Mutating a minibinder against pyrroline-5-carboxylate reductase

The binder covers a mostly helical surface of pyrroline-5-carboxylate reductase from a Rhodospirillaceae bacterium, where alanines, serines and larger hydrophobic residues lie among scattered charges. It is a 63-residue minibinder that lays two helices against this surface.

Target sequence: MSKNLNTRAQQATEEIFNILGVRPSGPQGDKVAQAIEQVIAQALKKGVERSTEAAMEVCAADRGMADRVSEEIRSANKALVANLSAMS

Starting binder: MSELEKKIELLEEAIADAEFQLEMFIEYGPSDPDEYERYKRILIFFIAFLKFYLKKYKKELAQ

Modelled complex:
Amino acid sequence: MSKNLNTRAQQATEEIFNILGVRPSGPQGDKVAQAIEQVIAQALKKGVERSTEAAMEVCAADRGMADRVSEEIRSANKALVANLSAMS
Amino acid sequence: MSELEKKIELLEEAIADAEFQLEMFIEYGPSDPDEYERYKRILIFFIAFLKFYLKKYKKELAQ
């Protein structure tokens, strides 16, 4: 694995600053990167909630399987988010 | 929008969300190789499961 979430957030932060023509201080840049990390983590959480709910609603013929897989998907997301926090 | 079209839209959104989760998991998933491979396979299966239903409903819409 070549990049972590913090690295991606810092790259996005630098692109935003280049667009704006502003280079804020190091602590301000760090806060922007942290905000981007939080947006990504929230998108992952909300995305799992949406996709597992969709599976339960539209896959009614296989609802038992959808429920079991959804529990594993939520567990995978918890593991991912925990690892992202440890790497930042 | 019909009930079938709503299901298709929900599945397309769910697939996009699940594919994002898989992309992030590939890059940032846990270091334990057994845990990593198990969850990665579950994510791949989940996407295939959703795509199966998407294809099914698109076929029904075309009738």

All structures and binding effects here are computed predictions, not experimental findings. Each trial mutates the baseline, meaning the best design so far, and is compared with it.

1. Binder Y39, in helix 2, rests against target S75, A76 and A79. Does Y39K make the design a weaker binder? No, predicted binding is about the same, and the baseline stays. The lysine keeps the contact with target A76 and hydrogen-bonds to S75, which suggests that this position does not need an aromatic ring.

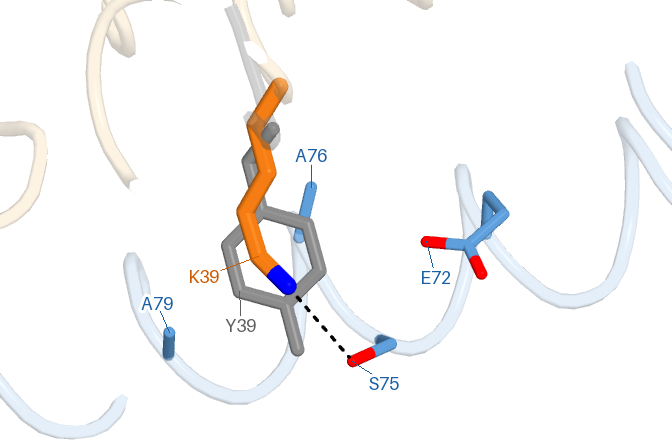
Y39K beside target E72, S75, A76 and A79, with the old side chain gray, the new one orange and target residues blue. The close-ups each come from a single predicted structure, whose polar contacts are dashed; the description keeps to bonds found in a majority of the models.

2. Binder L10, in helix 1, touches target V58, while binder Y39 covers target S75, A76 and A79. Is L10K/Y39K something I'd regret ordering, binding-wise? Not really; modelled binding hardly changes, and the pair is not kept. Binder K10 meets target A54 and forms a salt bridge with E57, and binder K39 touches target A76. Contacts lost by binder Q21 and Y28 may offset any gain.

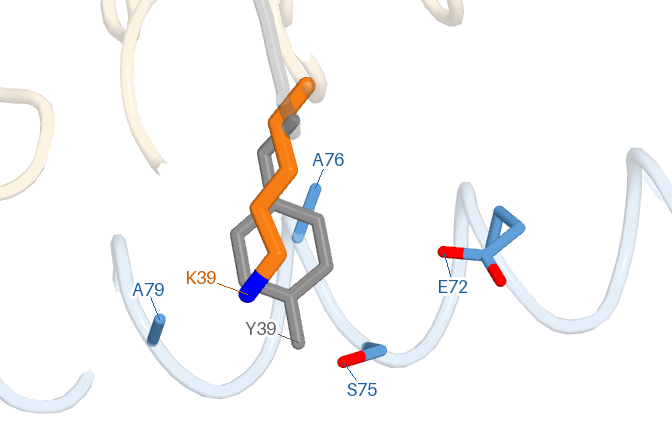
The Y39K mutation of this pair, with target E72, S75, A76 and A79.

3. L10K alone replaces the leucine lying against target V58. Is this variant a poorer binder than the baseline? No, it is predicted to be equivalent, and the baseline stands. The lysine again pairs with target E57, so a hydrophobic contact seems to be traded for a salt bridge of similar worth.

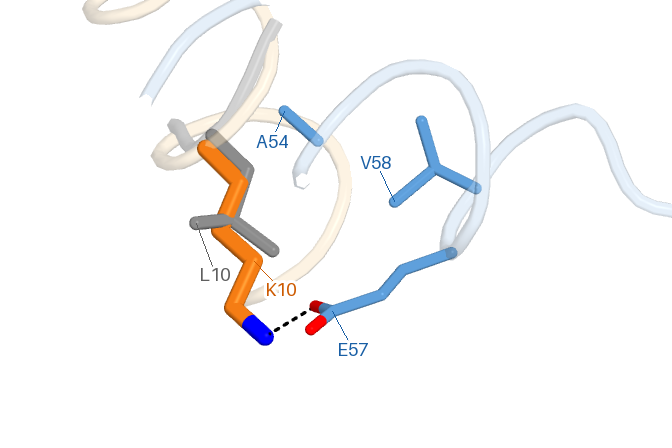
L10K with target A54, E57 and V58.

4. Binder E27, late in helix 1, forms a salt bridge with target R8. Does the E27Y variant hold the target more tightly? Seemingly not; its computed grip stays similar, and the mutation is left behind. The tyrosine only grazes target K3, and binder Y57 loses its packing against target V58. The original salt bridge appears dispensable.

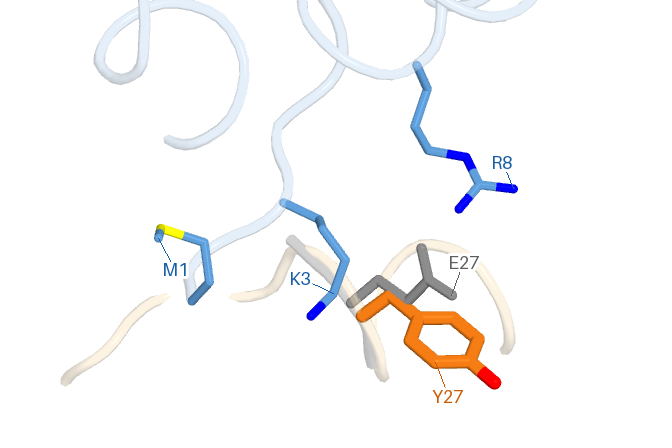
E27Y with target M1, K3 and R8.

5. Binder F46, midway along helix 2, sits among target S51, T52, A55, V69 and I73. Does F46M weaken binding? Yes, the prediction is far weaker, so F46 stays. The variant cannot be placed reliably on the target, leaving its contacts unknown. A slender, flexible methionine probably fills this space less well than a broad, rigid ring.

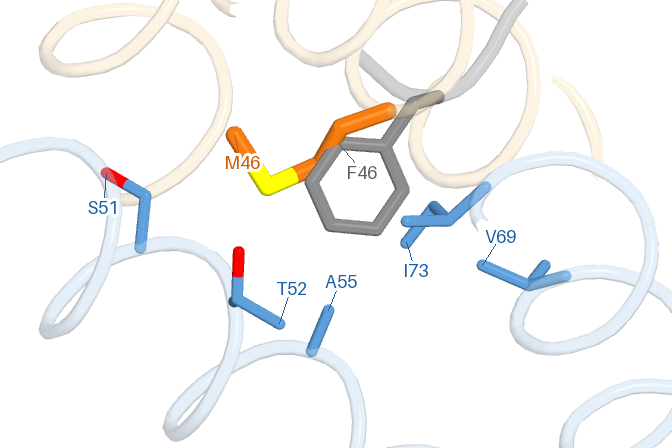
F46M with target S51, T52, A55, V69 and I73.

6. Binder Q21, in helix 1, touches target V48 and hydrogen-bonds to the backbone of target I73. Would I regret ordering Q21F? Probably; predicted binding gets worse, and the mutation is dropped. No dependable bound structure emerges. Phenylalanine cannot supply that hydrogen bond and is bulkier, and either difference could be responsible.

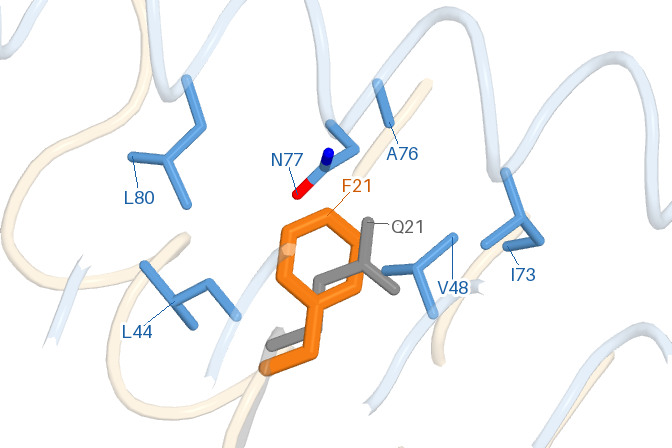
Q21F with target L44, V48, I73, A76, N77 and L80.

7. Binder L50, in helix 2, leans on target A55. Is the L50V variant a poorer binder than the baseline? Yes, it is predicted to be poorer, and leucine remains. How the variant sits on the target is uncertain. Valine is shorter, branches next to the backbone and suits helices less well, so it may fit poorly against the target's small alanine.

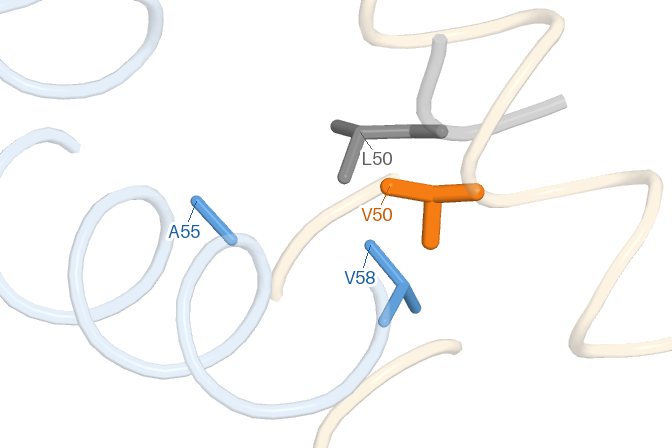
L50V with target A55 and V58.

8. Binder M24, in helix 1, contacts target L44. Does the M24W variant hold on more tightly? Seemingly yes; its modelled grip improves, and M24W enters the baseline. The tryptophan reaches target L5 and I40 as well as L44. Binder P30 also meets target A79, while binder Y28 lets go of target R8. The likely benefit is that the large indole covers more of a hydrophobic patch.

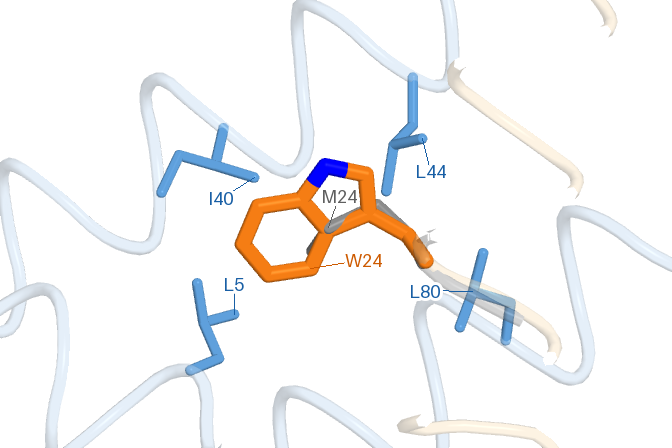
M24W with target L5, I40, L44 and L80.

9. Binder E35, in helix 2, only brushes target A79. Does E35Q make this a weaker binder? No, computed binding is essentially unchanged, and E35 is retained. The glutamine finds no lasting partner, although binder Y28 regains its hydrogen bond to target R8 and binder Y39 meets target A79. Charge seems to matter little at this peripheral position.

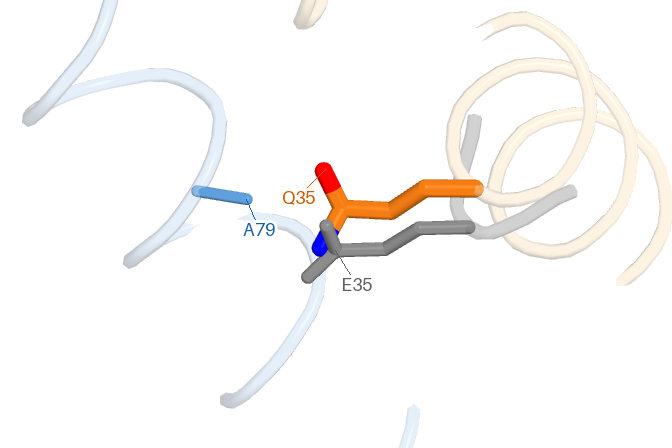
E35Q with target A79.

10. Binder K7, early in helix 1, lies against target V58. Is K7R an order I'd regret? Not really; expected binding is much the same, and the baseline holds. Arginine touches the same valine, plausibly because both residues offer a long chain with a positive tip.

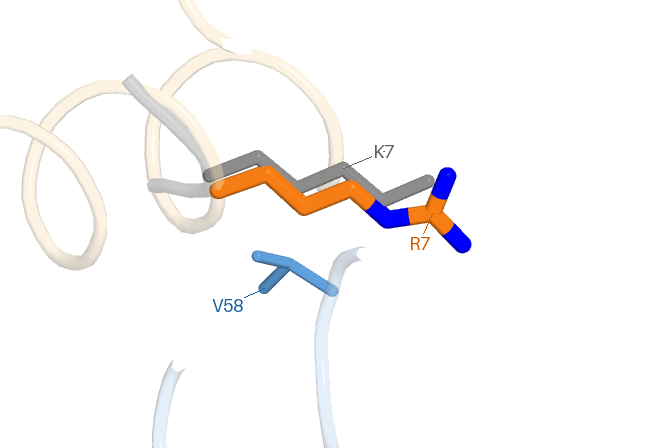
K7R with target V58.

11. Binder F45, in helix 2, covers target M65 and V69. Does the F45L variant bind more poorly than the baseline? Yes, it is a poorer binder in the model and is set aside. Leucine makes no consistent target contact, and binder F49 loses target D62 and A66, though binder E27 and Y28 gain contacts with target R8. The ring's reach probably matters, beyond hydrophobicity alone.

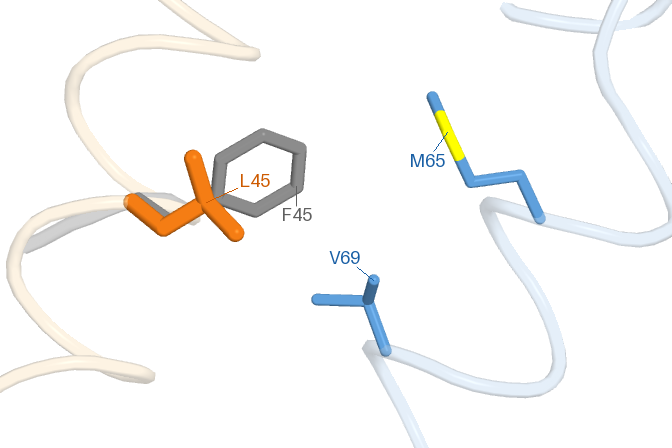
F45L with target M65 and V69.

12. In helix 2, binder R38 forms a salt bridge with target E72, and binder Y57 rests on target V58 and hydrogen-bonds to its backbone. Does the R38A/Y57E variant grip more tightly? Seemingly not; its predicted grip loosens greatly, and neither mutation is kept. There is no trustworthy bound arrangement to inspect. Alanine cannot form the salt bridge, and glutamate lacks tyrosine's ring and hydroxyl donor, so either mutation or both may be to blame.

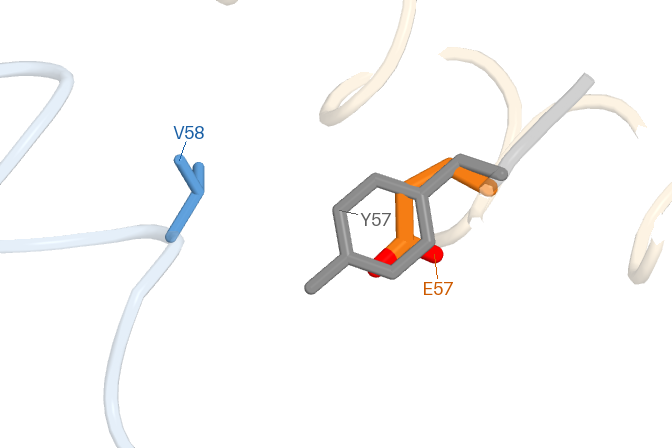
The Y57E mutation of this pair, with target V58.

13. Binder Y39 now touches target S75 and A76, and binder L43, a turn further along helix 2, touches target I73. Does Y39K/L43Q weaken binding? No, it is predicted to strengthen it, and both mutations join the baseline. Binder K39 keeps the tyrosine's partners, and Q43 spans target I73 and A76. Binder Q21 gains a hydrogen bond to target N77, while binder I42 loses target I73. Glutamine may suit this partly polar neighbourhood. Y39K alone is neutral in the starting design, which hints at L43Q, but that mutation is not tested separately.

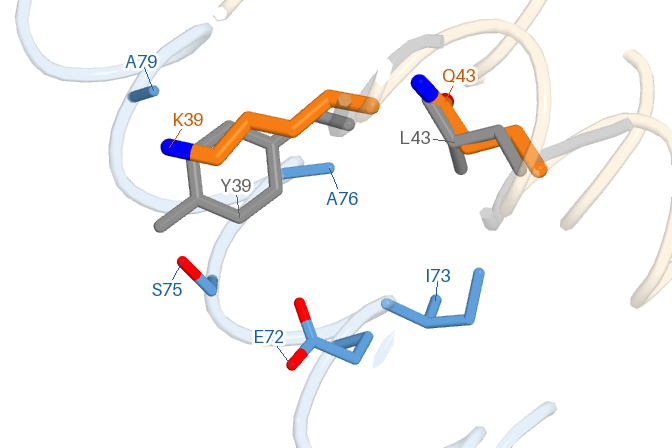
Y39K/L43Q with target E72, I73, S75, A76 and A79.

14. Binder L50 still sits against target A55. Would I regret ordering L50I? Probably; modelled binding gets far worse, and the mutation is discarded. Isoleucine loses target A55 and only skims V58. Binder F46 loses target T52, and contacts shift along binder helix 1. Since isoleucine and valine both branch at the beta carbon, shape is a likelier problem here than size alone.

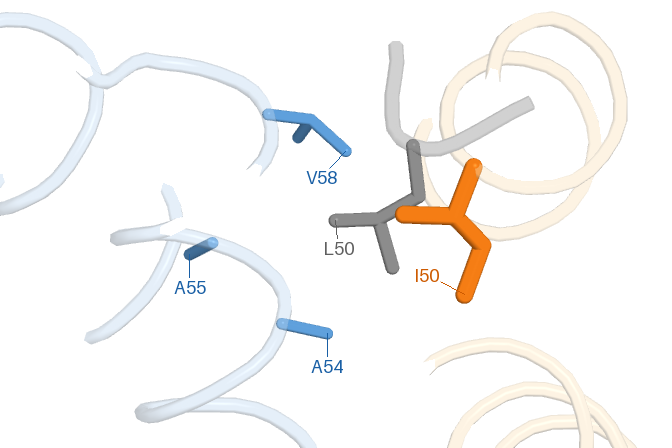
L50I with target A54, A55 and V58.

15. Binder Y28, ending helix 1, contacts target K3, N4, L5, L84 and M87, and its backbone hydrogen-bonds to target N83. Binder K39 touches target S75 and A76. Is Y28W/K39E a poorer binder than the baseline? Yes, it is computed to be poorer and is not adopted. The tryptophan gains target R8 but loses K3, L5 and M87, while the glutamate keeps only target A76. Binder Q21 and G29 lose hydrogen bonds, and binder F25 leaves target L80. The larger ring may disturb this region, or the new negative charge may repel target E72; the pair does not separate these possibilities.

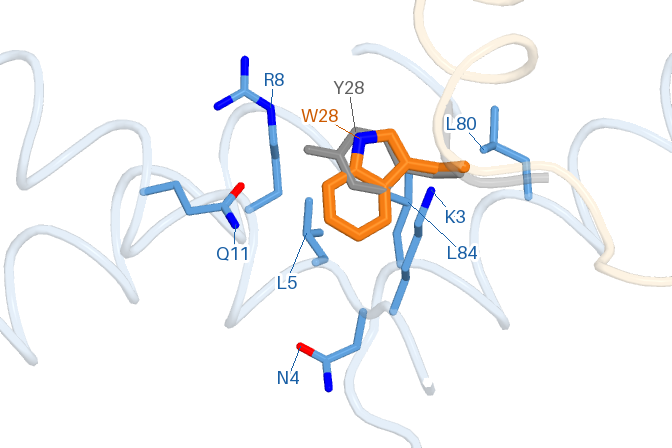
The Y28W mutation of this pair, with target K3, N4, L5, R8, Q11, L80 and L84.

16. Binder L11, in helix 1, presses against target V58. Does the L11A variant hold the target more tightly? Seemingly yes, and by a large predicted margin, so L11A is carried forward. Alanine still touches target V58. Binder K7 and L10 leave that valine, with L10 moving to target A54 and E57. A smaller side chain may let the helix settle more comfortably, but the contacts alone do not explain so large a gain.

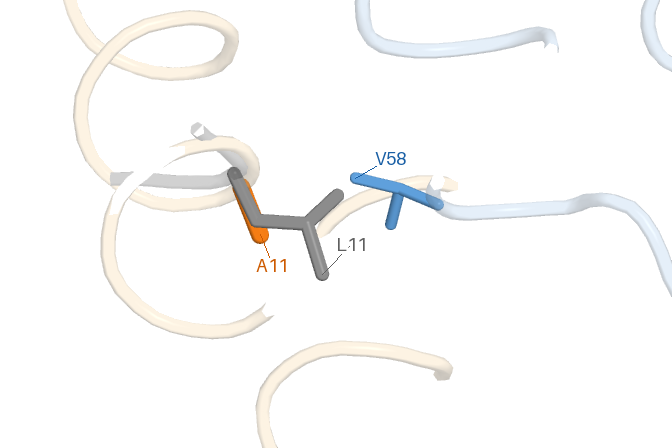
L11A with target V58.

17. Binder A14, in helix 1, lies against target S51. Does A14I make the design a weaker binder? Yes, it is expected to be far weaker, and alanine stays. The model finds no convincing placement for the variant. The helices probably approach too closely here to admit a bulky, branched side chain.

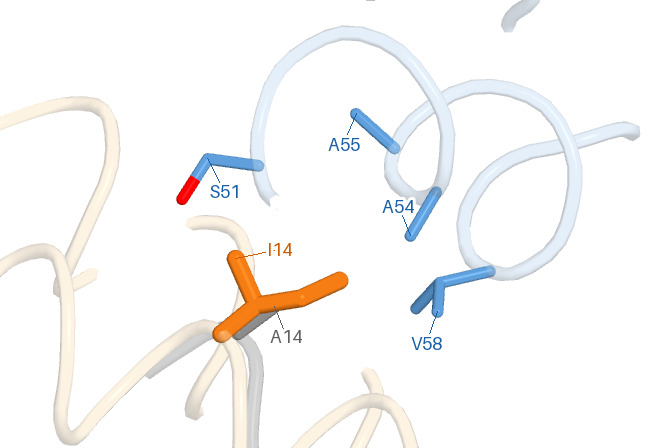
A14I with target S51, A54, A55 and V58.

18. Binder F46 now nestles among target S51, A55, V69 and I73. Is F46Y something I'd regret ordering? Not really; predicted binding is about the same, and the baseline keeps phenylalanine. The tyrosine ring still contacts target A55, V69 and I73, and the residue hydrogen-bonds to the side chain of target S51 and the backbone of S51 and T52. These bonds may only repay the cost of removing water from the hydroxyl.

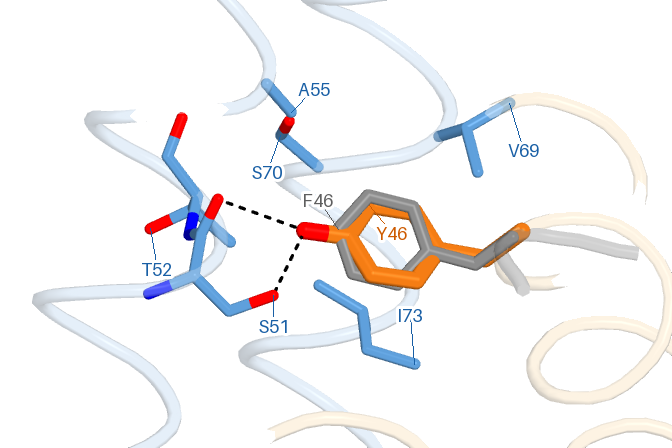
F46Y with target S51, T52, A55, V69, S70 and I73.

The best design overall carries L11A/M24W/Y39K/L43Q and is predicted to bind far better than the start, with a confidently modelled interface.

Final binder: MSELEKKIELAEEAIADAEFQLEWFIEYGPSDPDEYERKKRIQIFFIAFLKFYLKKYKKELAQ

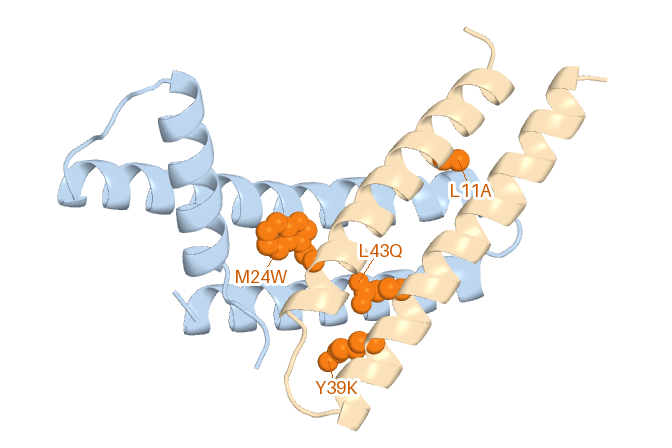
The whole final complex, with the target pale blue, the binder pale orange and side chains that differ from the start as orange spheres.

The predictions favor aromatic side chains over this target's hydrophobic patches. Tryptophan at binder position 24 covers target L5, I40, L80 and L84 in the final model. Phenylalanine at binder 45 covers target M65 and V69, and phenylalanine or tyrosine at binder 46 fills the space by target A55, V69 and I73. Along the target helix from S51 to V58, they favor small alanines at binder 11 and 14, and leucine at 50.

Near target I73 to N77, the predictions favor binder Q21 with its hydrogen bonds, together with the K39/Q43 pair. They also support keeping binder Y28, R38 and Y57, although that evidence comes only from double mutations. Binder positions 7, 10, 27 and 35 tolerate the substitutions tried, with no predicted gain.

The changes to avoid in the binder, on these predictions, are losing the ring at 45 or 46, placing a beta-branched residue at 14 or 50, and replacing the glutamine at 21 with a hydrophobic ring. An added salt bridge or hydrogen bond does not by itself improve modelled binding; the fit of each side chain appears to matter more.